Engineer: The target is a DUF1801 domain-containing protein from Actinomycetota, and the sequence shown may be just one domain of it. The binder is a nanobody.

Target sequence: MPSPKRIDVDDFYAQLPEIARPHLGQLRELCRASLPDAEEVLHWNQPAFVQDGTRLVALQAFGKHCSLRFPTRLFAEHRSRVEGVGYEAGEGFVKLPYDRGLPVDVLRSLVEARRQEYAATGAGW

Starting nanobody: QVQLQESGGGLVQAGGSLRLSCAASERLFGFIGVGWFRQGPGKEREFAAAIQFVLGITYYADSVKGRFTISRDNDKNTVYLQMNSLKPDDTAVYYCAARDFATSRDYGGEKDYNYWGQGTQVTVSS

Backbone model:
């Protein structure tokens, strides 16, 4: 398979089922605003924001929910905040059902925490 | 299917104000943003203003900055364009459009807007 940089990430969004488009579109815009120096690429058939070759965050779309993914070490420090506002979380990700609003303040803080971790240490995934 | 309806257009003297509304048939704020575009007599349609919903970031064409303000009312599923200090050059049909998918970071590009209203006429007399 060619590298992810040869796959059009815009095509991922264009092929989203209608139920997923509002959430995935909003997550994309949140990440674009929060990660101004990152490039969006398709990695393992999923959108990822990459800065200087380092993956910062990733998005996944499923039938009834989407997820925003982070390095497990970072997400562990913030997991209780996600669960405290009533959203399910897994190892390194928050589950975002399409029939609920996005917890924008929590998601912004997670993306910013990852940006700051990278800016301070260059930490990989 | 989303249907958009503009309202609030009309005739106004130069220096006056109008507020345009864009109402949606479905929850508009499940989309990523709304833009206003305008087409003056004999001109191509051009970008005026846009609002990104997730963070509330606003964008304006240079020709309207400081005079136009875009906002939204989540309770009424409506986006507004407040137009102050109107000039004859603002005479145009104003269209609202919604984007539920973005291929670029440029909120001024018509190609990223999937749903369009029918337009409302604004006429600014000298």
């Amino acid at each position: 398979m060619p590298s992810p940089k040869r796959i059009d990430v815009d095509d991922f969004y264009a092929q989203l089922p209608e139920i997923a488009r509002p959430h995935l579109g909003q997550l994309r815009e949140l990440c674009r605003a929060s990660l101004p120096d990152a490039e969006e690429v398709l990695h393992w058939n999923q959108p990822a924001f990459v800065q200087d070759g380092t993956r910062l965050v990733a998005l996944q779309a499923f039938g009834k929910h989407c997820s925003l993914r982070f390095p497990t070490r970072l997400f562990a420090e913030h997991r209780s905040r996600v669960e405290g506002v009533g959203y399910e979380a897994g190892e390194g990700f928050v589950k975002l059902p399409y029939d609920r609003g996005l917890p924008v303040d929590v998601l912004r803080s997670l993306v910013e925490a990852r940006r700051q971790e990278y800016a301070a240490t260059g930490a990989g995934w | 299917q989303v249907q958009l309806q503009e309202s609030g257009g009309g005739l106004v003297q130069a220096g006056g104000s109008l507020r345009l509304s864009c109402a949606a048939s479905e929850r508009l704020f499940g989309f990523i943003g709304v833009g206003w575009f305008r087409q003056g007599p004999g001109k191509e349609r051009e970008f005026a203003a846009a609002i990104q919903f997730v963070l509330g970031i606003t964008y304006y064409a240079d020709s309207v900055k400081g005079r136009f303000t875009i906002s939204r009312d989540n309770d009424k599923n409506t986006v507004y364009l407040q137009m102050n200090s109107l000039k004859p050059d603002d005479t145009a049909v104003y269209y609202c459009a919604a984007r539920d998918f973005a291929t670029s970071r440029d909120y001024g590009g018509e190609k990223d807007y999937n749903y369009w209203g029918q337009g409302t006429q604004v006429t600014v007399s000298s």

Where does the binder sit on the target, and what holds it there?

Analyst: Mostly on helices. All three binder loops reach a surface rich in charge, with the target's R21, E29, R32 and R108 set among smaller or greasier residues such as A14, G25, L30 and V104. In the starting design, I32 in CDR1 lies against G25, Q26 and E29. From CDR2, V54 covers Q26, E29, L30 and V104, while L55 reaches L30 and R108. In CDR3, D100 forms a salt bridge with R21, F101 rests on D10, Y13 and A14, and Y107 both hydrogen-bonds and stacks against E29. Binder numbers simply count along the chain, not by an antibody scheme. Everything here about structure and binding is computed, and none of it is an experimental result.

Engineer: The first round takes F31 in CDR1, which grazes the target's Q26, and makes the swap F31Q. What happens?

Analyst: No real change in binding is predicted, so the running best stays the starting design. Q31 makes no steady contact with the target. Around it, small losses at E29 and A14 sit beside small gains at G25 and R32. The original side chain had little contact to lose, which probably explains the flat result.

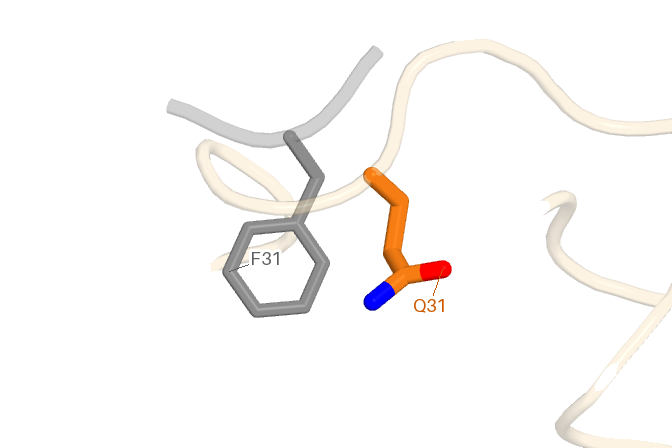
Close-up of F31Q, with the old side chain in gray and the new one in orange; no target residue is close enough to be drawn. These views use one predicted model apiece and draw its polar contacts as dashes; the text counts only contacts that most of the models share.

Engineer: Next is I57 in CDR2, lightly touching the target's A33. The swap is I57V, on the same running best.

Analyst: This one is predicted to weaken binding, and the running best is unchanged. V57 loses the steady touch on A33. Valine is one carbon smaller than isoleucine, so it may simply fill less of the space beside that alanine.

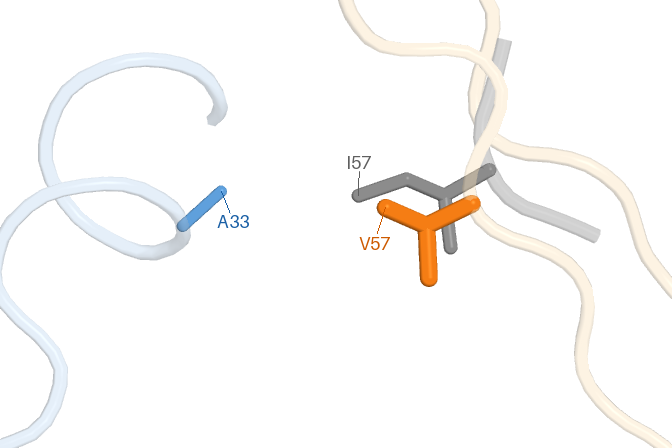
Close-up of I57V beside the target's A33.

Engineer: Now I32 in CDR1, which covers the target's G25, Q26 and E29. The swap is I32P.

Analyst: Predicted binding holds level, and the starting design remains the running best. P32 keeps its contact with E29 but gives up G25 and Q26, and the binder's Q52 and Y107 also lose packing against E29. Those losses would suggest a penalty, yet none is predicted. Proline is still nonpolar, which may be part of why it is tolerated.

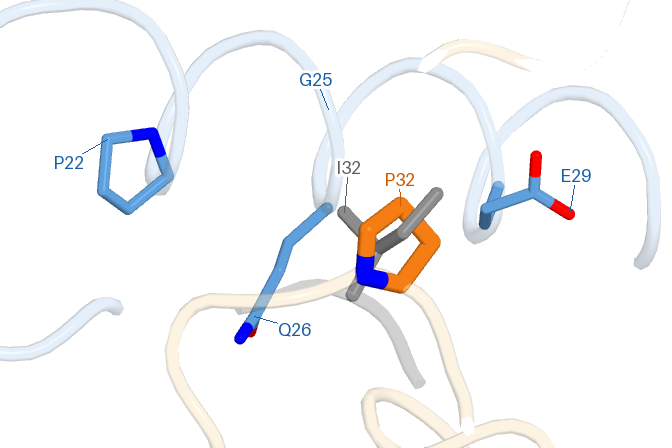
Close-up of I32P with the target's P22, G25, Q26 and E29.

Engineer: V54 in CDR2 lies over the target's Q26, E29, L30 and V104. What does the swap V54I do?

Analyst: It makes no predicted difference, so nothing is carried forward. I54 stays on E29, L30 and V104 and lets go only of Q26. The two side chains are both greasy and close in size, a likely reason they are interchangeable here.

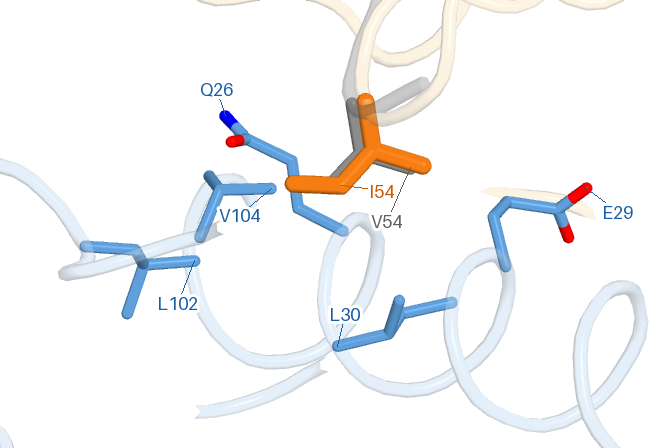
Close-up of V54I with the target's Q26, E29, L30, L102 and V104.

Engineer: The next swap is G30N in CDR1. G30 has no side chain and only brushes the target's P22.

Analyst: G30N is predicted to strengthen binding by a large margin, and it becomes the running best. N30 itself does little, lightly touching P22 and Y98. The larger change is next door, where the binder's F29 now rests on the target loop at D99, R100 and G101. In exchange, I32 and V54 lose contact with E29, and F101 loses Y13. The benefit therefore looks indirect, with the new residue favoring a CDR1 arrangement that brings F29 onto the loop.

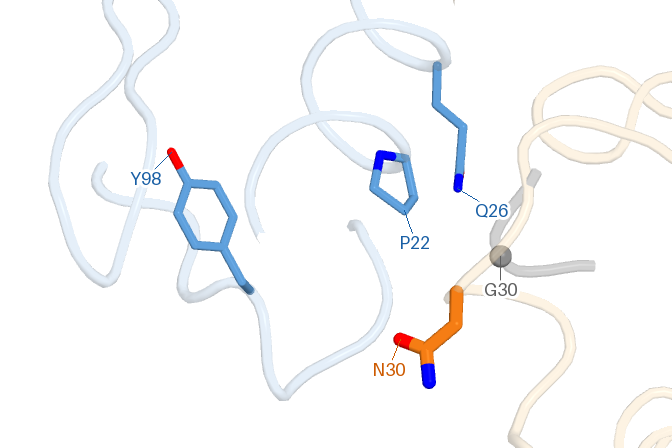
Close-up of G30N with the target's P22, Q26 and Y98.

Engineer: With N30 in place, the round turns to F53 in CDR2, which has no steady contact with the target. The swap is F53L.

Analyst: Binding is predicted to stay about where it was, and the G30N design remains the running best. L53 makes no steady contact either. Elsewhere, V54 loses L30 and Y115 loses a hydrogen bond to the target's E18, without a visible cost. A side chain that doesn't reach the target has little direct say in binding.

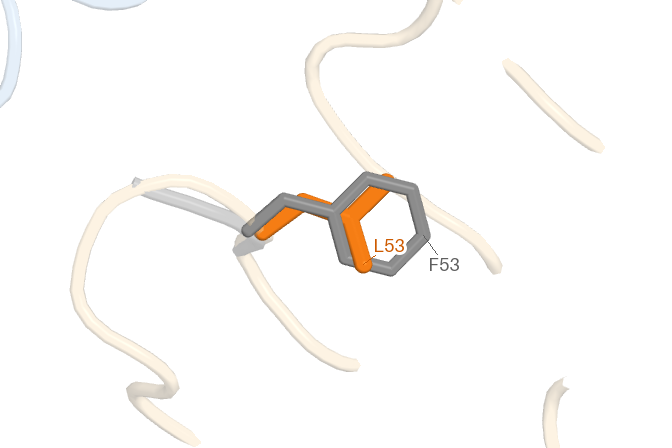
Close-up of F53L, where no target residue is close enough to be drawn.

Engineer: L55 in CDR2 now lies against the target's R108. How does the swap L55E fare?

Analyst: Badly: a large predicted loss of binding, so L55 stays. The model doesn't settle on a reliable placement for this variant, so its contacts can't be read. E55 might have been expected to pair with R108, since their charges are opposite, but the prediction shows no such benefit. Swapping a greasy side chain for a charged one probably costs more than that attraction could return.

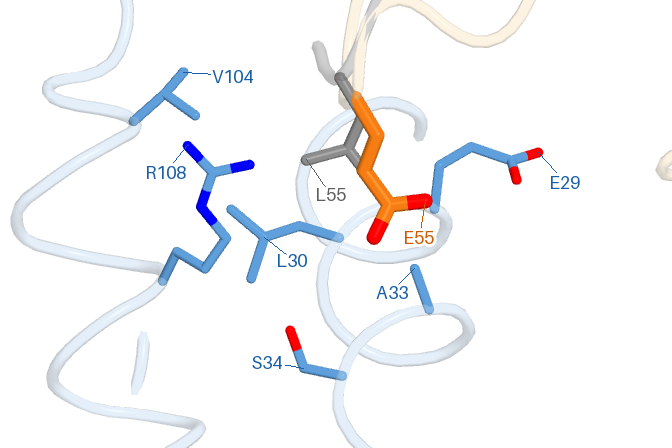
Close-up of L55E, laid onto the earlier design's pose, with the target's E29, L30, A33, S34, V104 and R108.

Engineer: Back to CDR1, where F31 now forms a hydrogen bond to the target's Q26 through its backbone. The swap is F31V.

Analyst: F31V is predicted to weaken binding greatly, and the running best doesn't move. The whole pose shifts. V31 has no steady contact, and F29 loses its backbone hydrogen bond to Q26 along with its packing on D99 and R100. I32 and V54 return to E29, and F101 to Y13, but that doesn't compensate. Losing F29's hold on the loop is the likeliest cost, though the contacts don't show why valine triggers the shift.

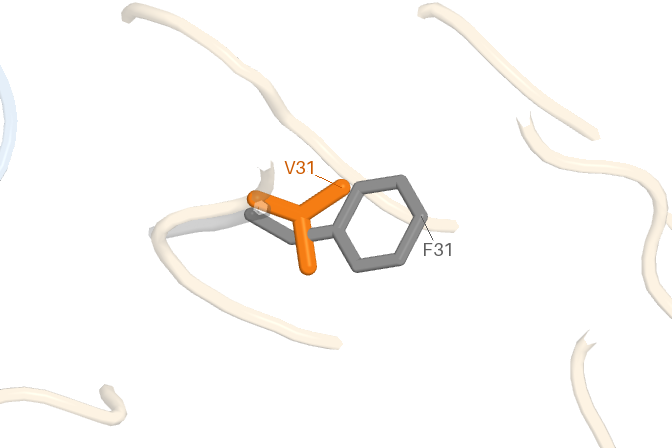
Close-up of F31V, with the old binder laid onto the new pose; no target residue is close enough to be drawn.

Engineer: I32 now sits on the target's P22, G25 and Q26. What does the swap I32L bring?

Analyst: Nothing measurable in the prediction, and the running best stands. L32 touches the same three residues. Leucine and isoleucine have the same size and greasiness, which fits the even result.

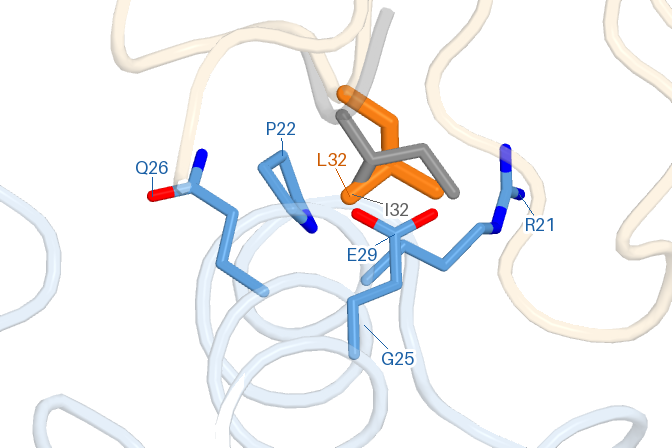
Close-up of I32L with the target's R21, P22, G25, Q26 and E29.

Engineer: Then F29 in CDR1, which rests on the target's D99, R100 and G101 and has a backbone hydrogen bond to Q26. The swap is F29V.

Analyst: The model expects much weaker binding, so F29 is kept. V29 retains the backbone hydrogen bond but loses all three loop contacts. Further off, I32 drops P22 and D100 drops R21, while I32 and V54 gain E29. Valine is smaller and lacks the aromatic ring, so it probably can't cover the loop as phenylalanine does.

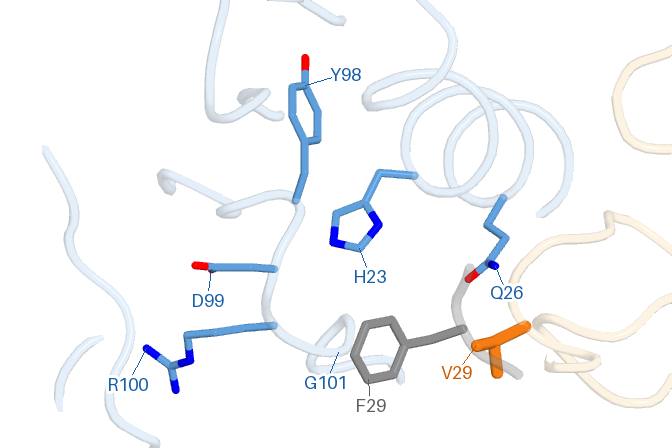
Close-up of F29V with the target's H23, Q26, Y98, D99, R100 and G101.

Engineer: In CDR3, Y107 hydrogen-bonds to the target's E29 and also lies against it. The swap is Y107F.

Analyst: Y107F is predicted to weaken binding, and the tyrosine stays in the running best. F107 only grazes E29, and a new contact between L55 and L30 doesn't make up for it. Phenylalanine lacks the hydroxyl group, so the lost hydrogen bond is the natural suspect.

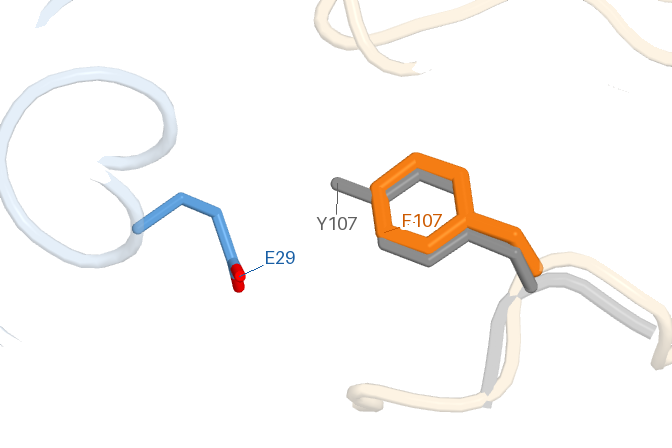
Close-up of Y107F beside the target's E29.

Engineer: V54I comes round again, this time with N30 present. V54 now covers the target's Q26, L30 and V104.

Analyst: Once more, no meaningful change in binding is predicted, and V54 remains. I54 holds Q26 and V104 and adds E29 and L102, while L55 picks up L30 and Q52 loses E29. As before, one greasy side chain seems to stand in for the other.

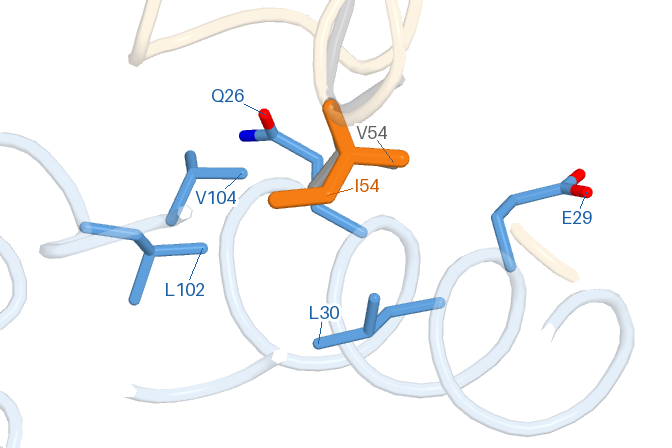
Close-up of V54I in the later design, with the target's Q26, E29, L30, L102 and V104.

Engineer: At I32, against the target's P22, G25 and Q26, the swap is now I32E.

Analyst: A large drop in binding is predicted, leaving the running best as it was. No dependable placement comes out of the model, so there are no new contacts to compare. The likely problem is a negative charge where a greasy side chain had been, with the target's own E29 close by.

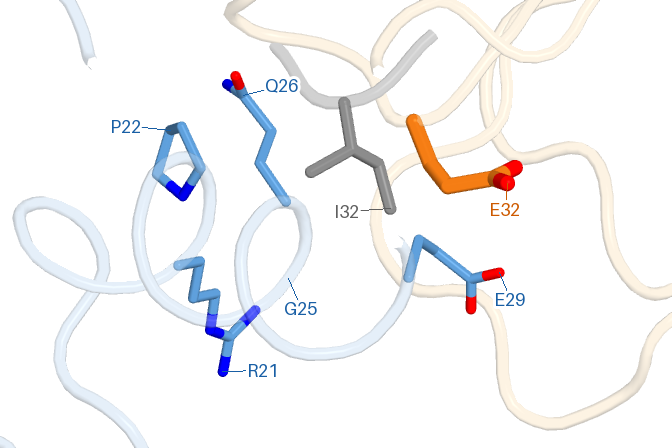
Close-up of I32E with the target's R21, P22, G25, Q26 and E29.

Engineer: F101 in CDR3 now lies against the target's R21. What does the swap F101Q do?

Analyst: It is predicted to strengthen binding plainly, and it joins G30N in the running best. Q101 still lies against R21, so the listed contacts don't explain the gain. One possibility is that a polar side chain is more at ease than an aromatic one beside that charged arginine.

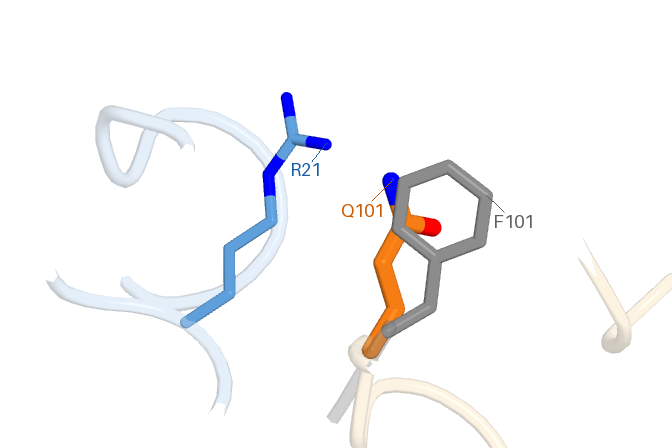
Close-up of F101Q beside the target's R21.

Engineer: On this design, L55 still touches the target's R108. The swap is L55I.

Analyst: Predicted binding weakens, so L55 is kept. I55 turns from R108 to L30 and A33, V54 gains E29, and Y107 loses its packing there. Isoleucine is as greasy as leucine but branches closer to the backbone, so shape seems to matter here as well as greasiness.

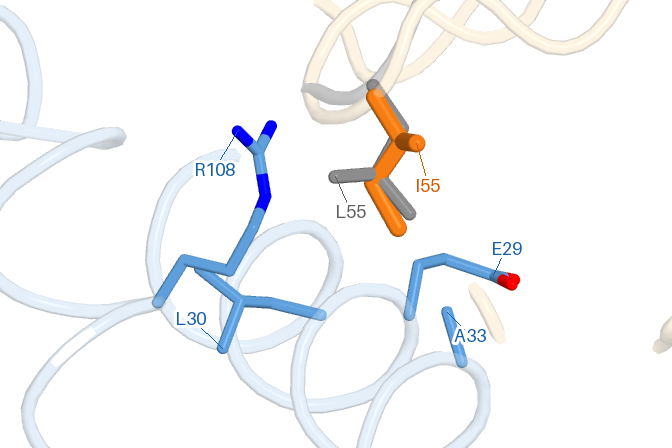
Close-up of L55I with the target's E29, L30, A33 and R108.

Engineer: And I32 once more, on the target's P22, G25 and Q26, with the swap I32S?

Analyst: I32S is predicted to weaken binding severely, and the running best is unchanged. Again the model gives no trustworthy placement. Serine is small and polar, so it probably can't replace the greasy cover that isoleucine provides.

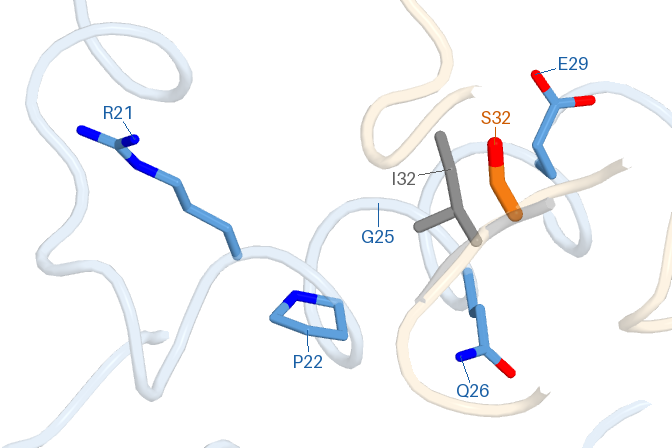
Close-up of I32S with the target's R21, P22, G25, Q26 and E29.

Engineer: That was the last round. Which design comes out on top?

Analyst: The one carrying G30N/F101Q, predicted to bind far more strongly than the starting design.

Final nanobody: QVQLQESGGGLVQAGGSLRLSCAASERLFNFIGVGWFRQGPGKEREFAAAIQFVLGITYYADSVKGRFTISRDNDKNTVYLQMNSLKPDDTAVYYCAARDQATSRDYGGEKDYNYWGQGTQVTVSS

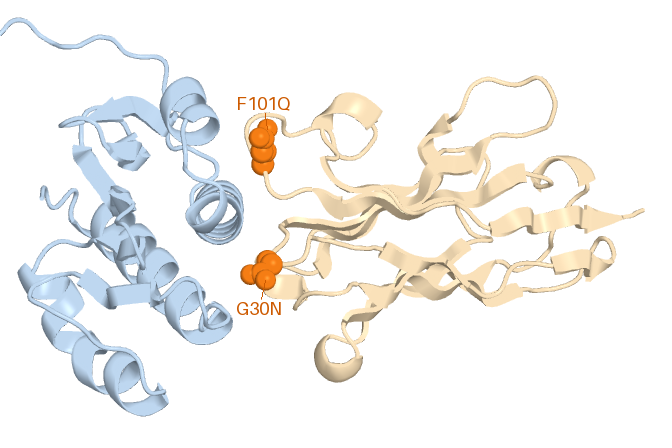
The whole final complex, with the target in pale blue, the binder in pale orange and the side chains that differ from the start as orange spheres.

Engineer: What does this target want from a binder?

Analyst: The predictions favor a greasy CDR1 and CDR2 surface, with polar contacts from CDR3. At 29, they favor phenylalanine over valine, to cover the target loop at D99 to G101. At 30, asparagine beats glycine, apparently by helping F29 get there. Position 32 wants a nonpolar side chain against P22, G25 and Q26: leucine matches isoleucine, and proline did so before N30 was present, but glutamate and serine are to be avoided.

In CDR2, position 54 accepts valine or isoleucine. Position 55 is stricter, favoring leucine over both isoleucine and glutamate, and position 57 prefers isoleucine to valine. In CDR3, tyrosine at 107 suits E29 better than phenylalanine, and glutamine at 101 suits the spot beside R21, for reasons the contacts leave open.

Position 31 is less clear. Glutamine is tolerated in the starting design and valine is harmful once N30 is present, so the surrounding design may matter as much as the side chain. Position 53 tolerates leucine for phenylalanine. One open question is the binder's R105, which sits near the target's R32 with the same charge; no swap tests it.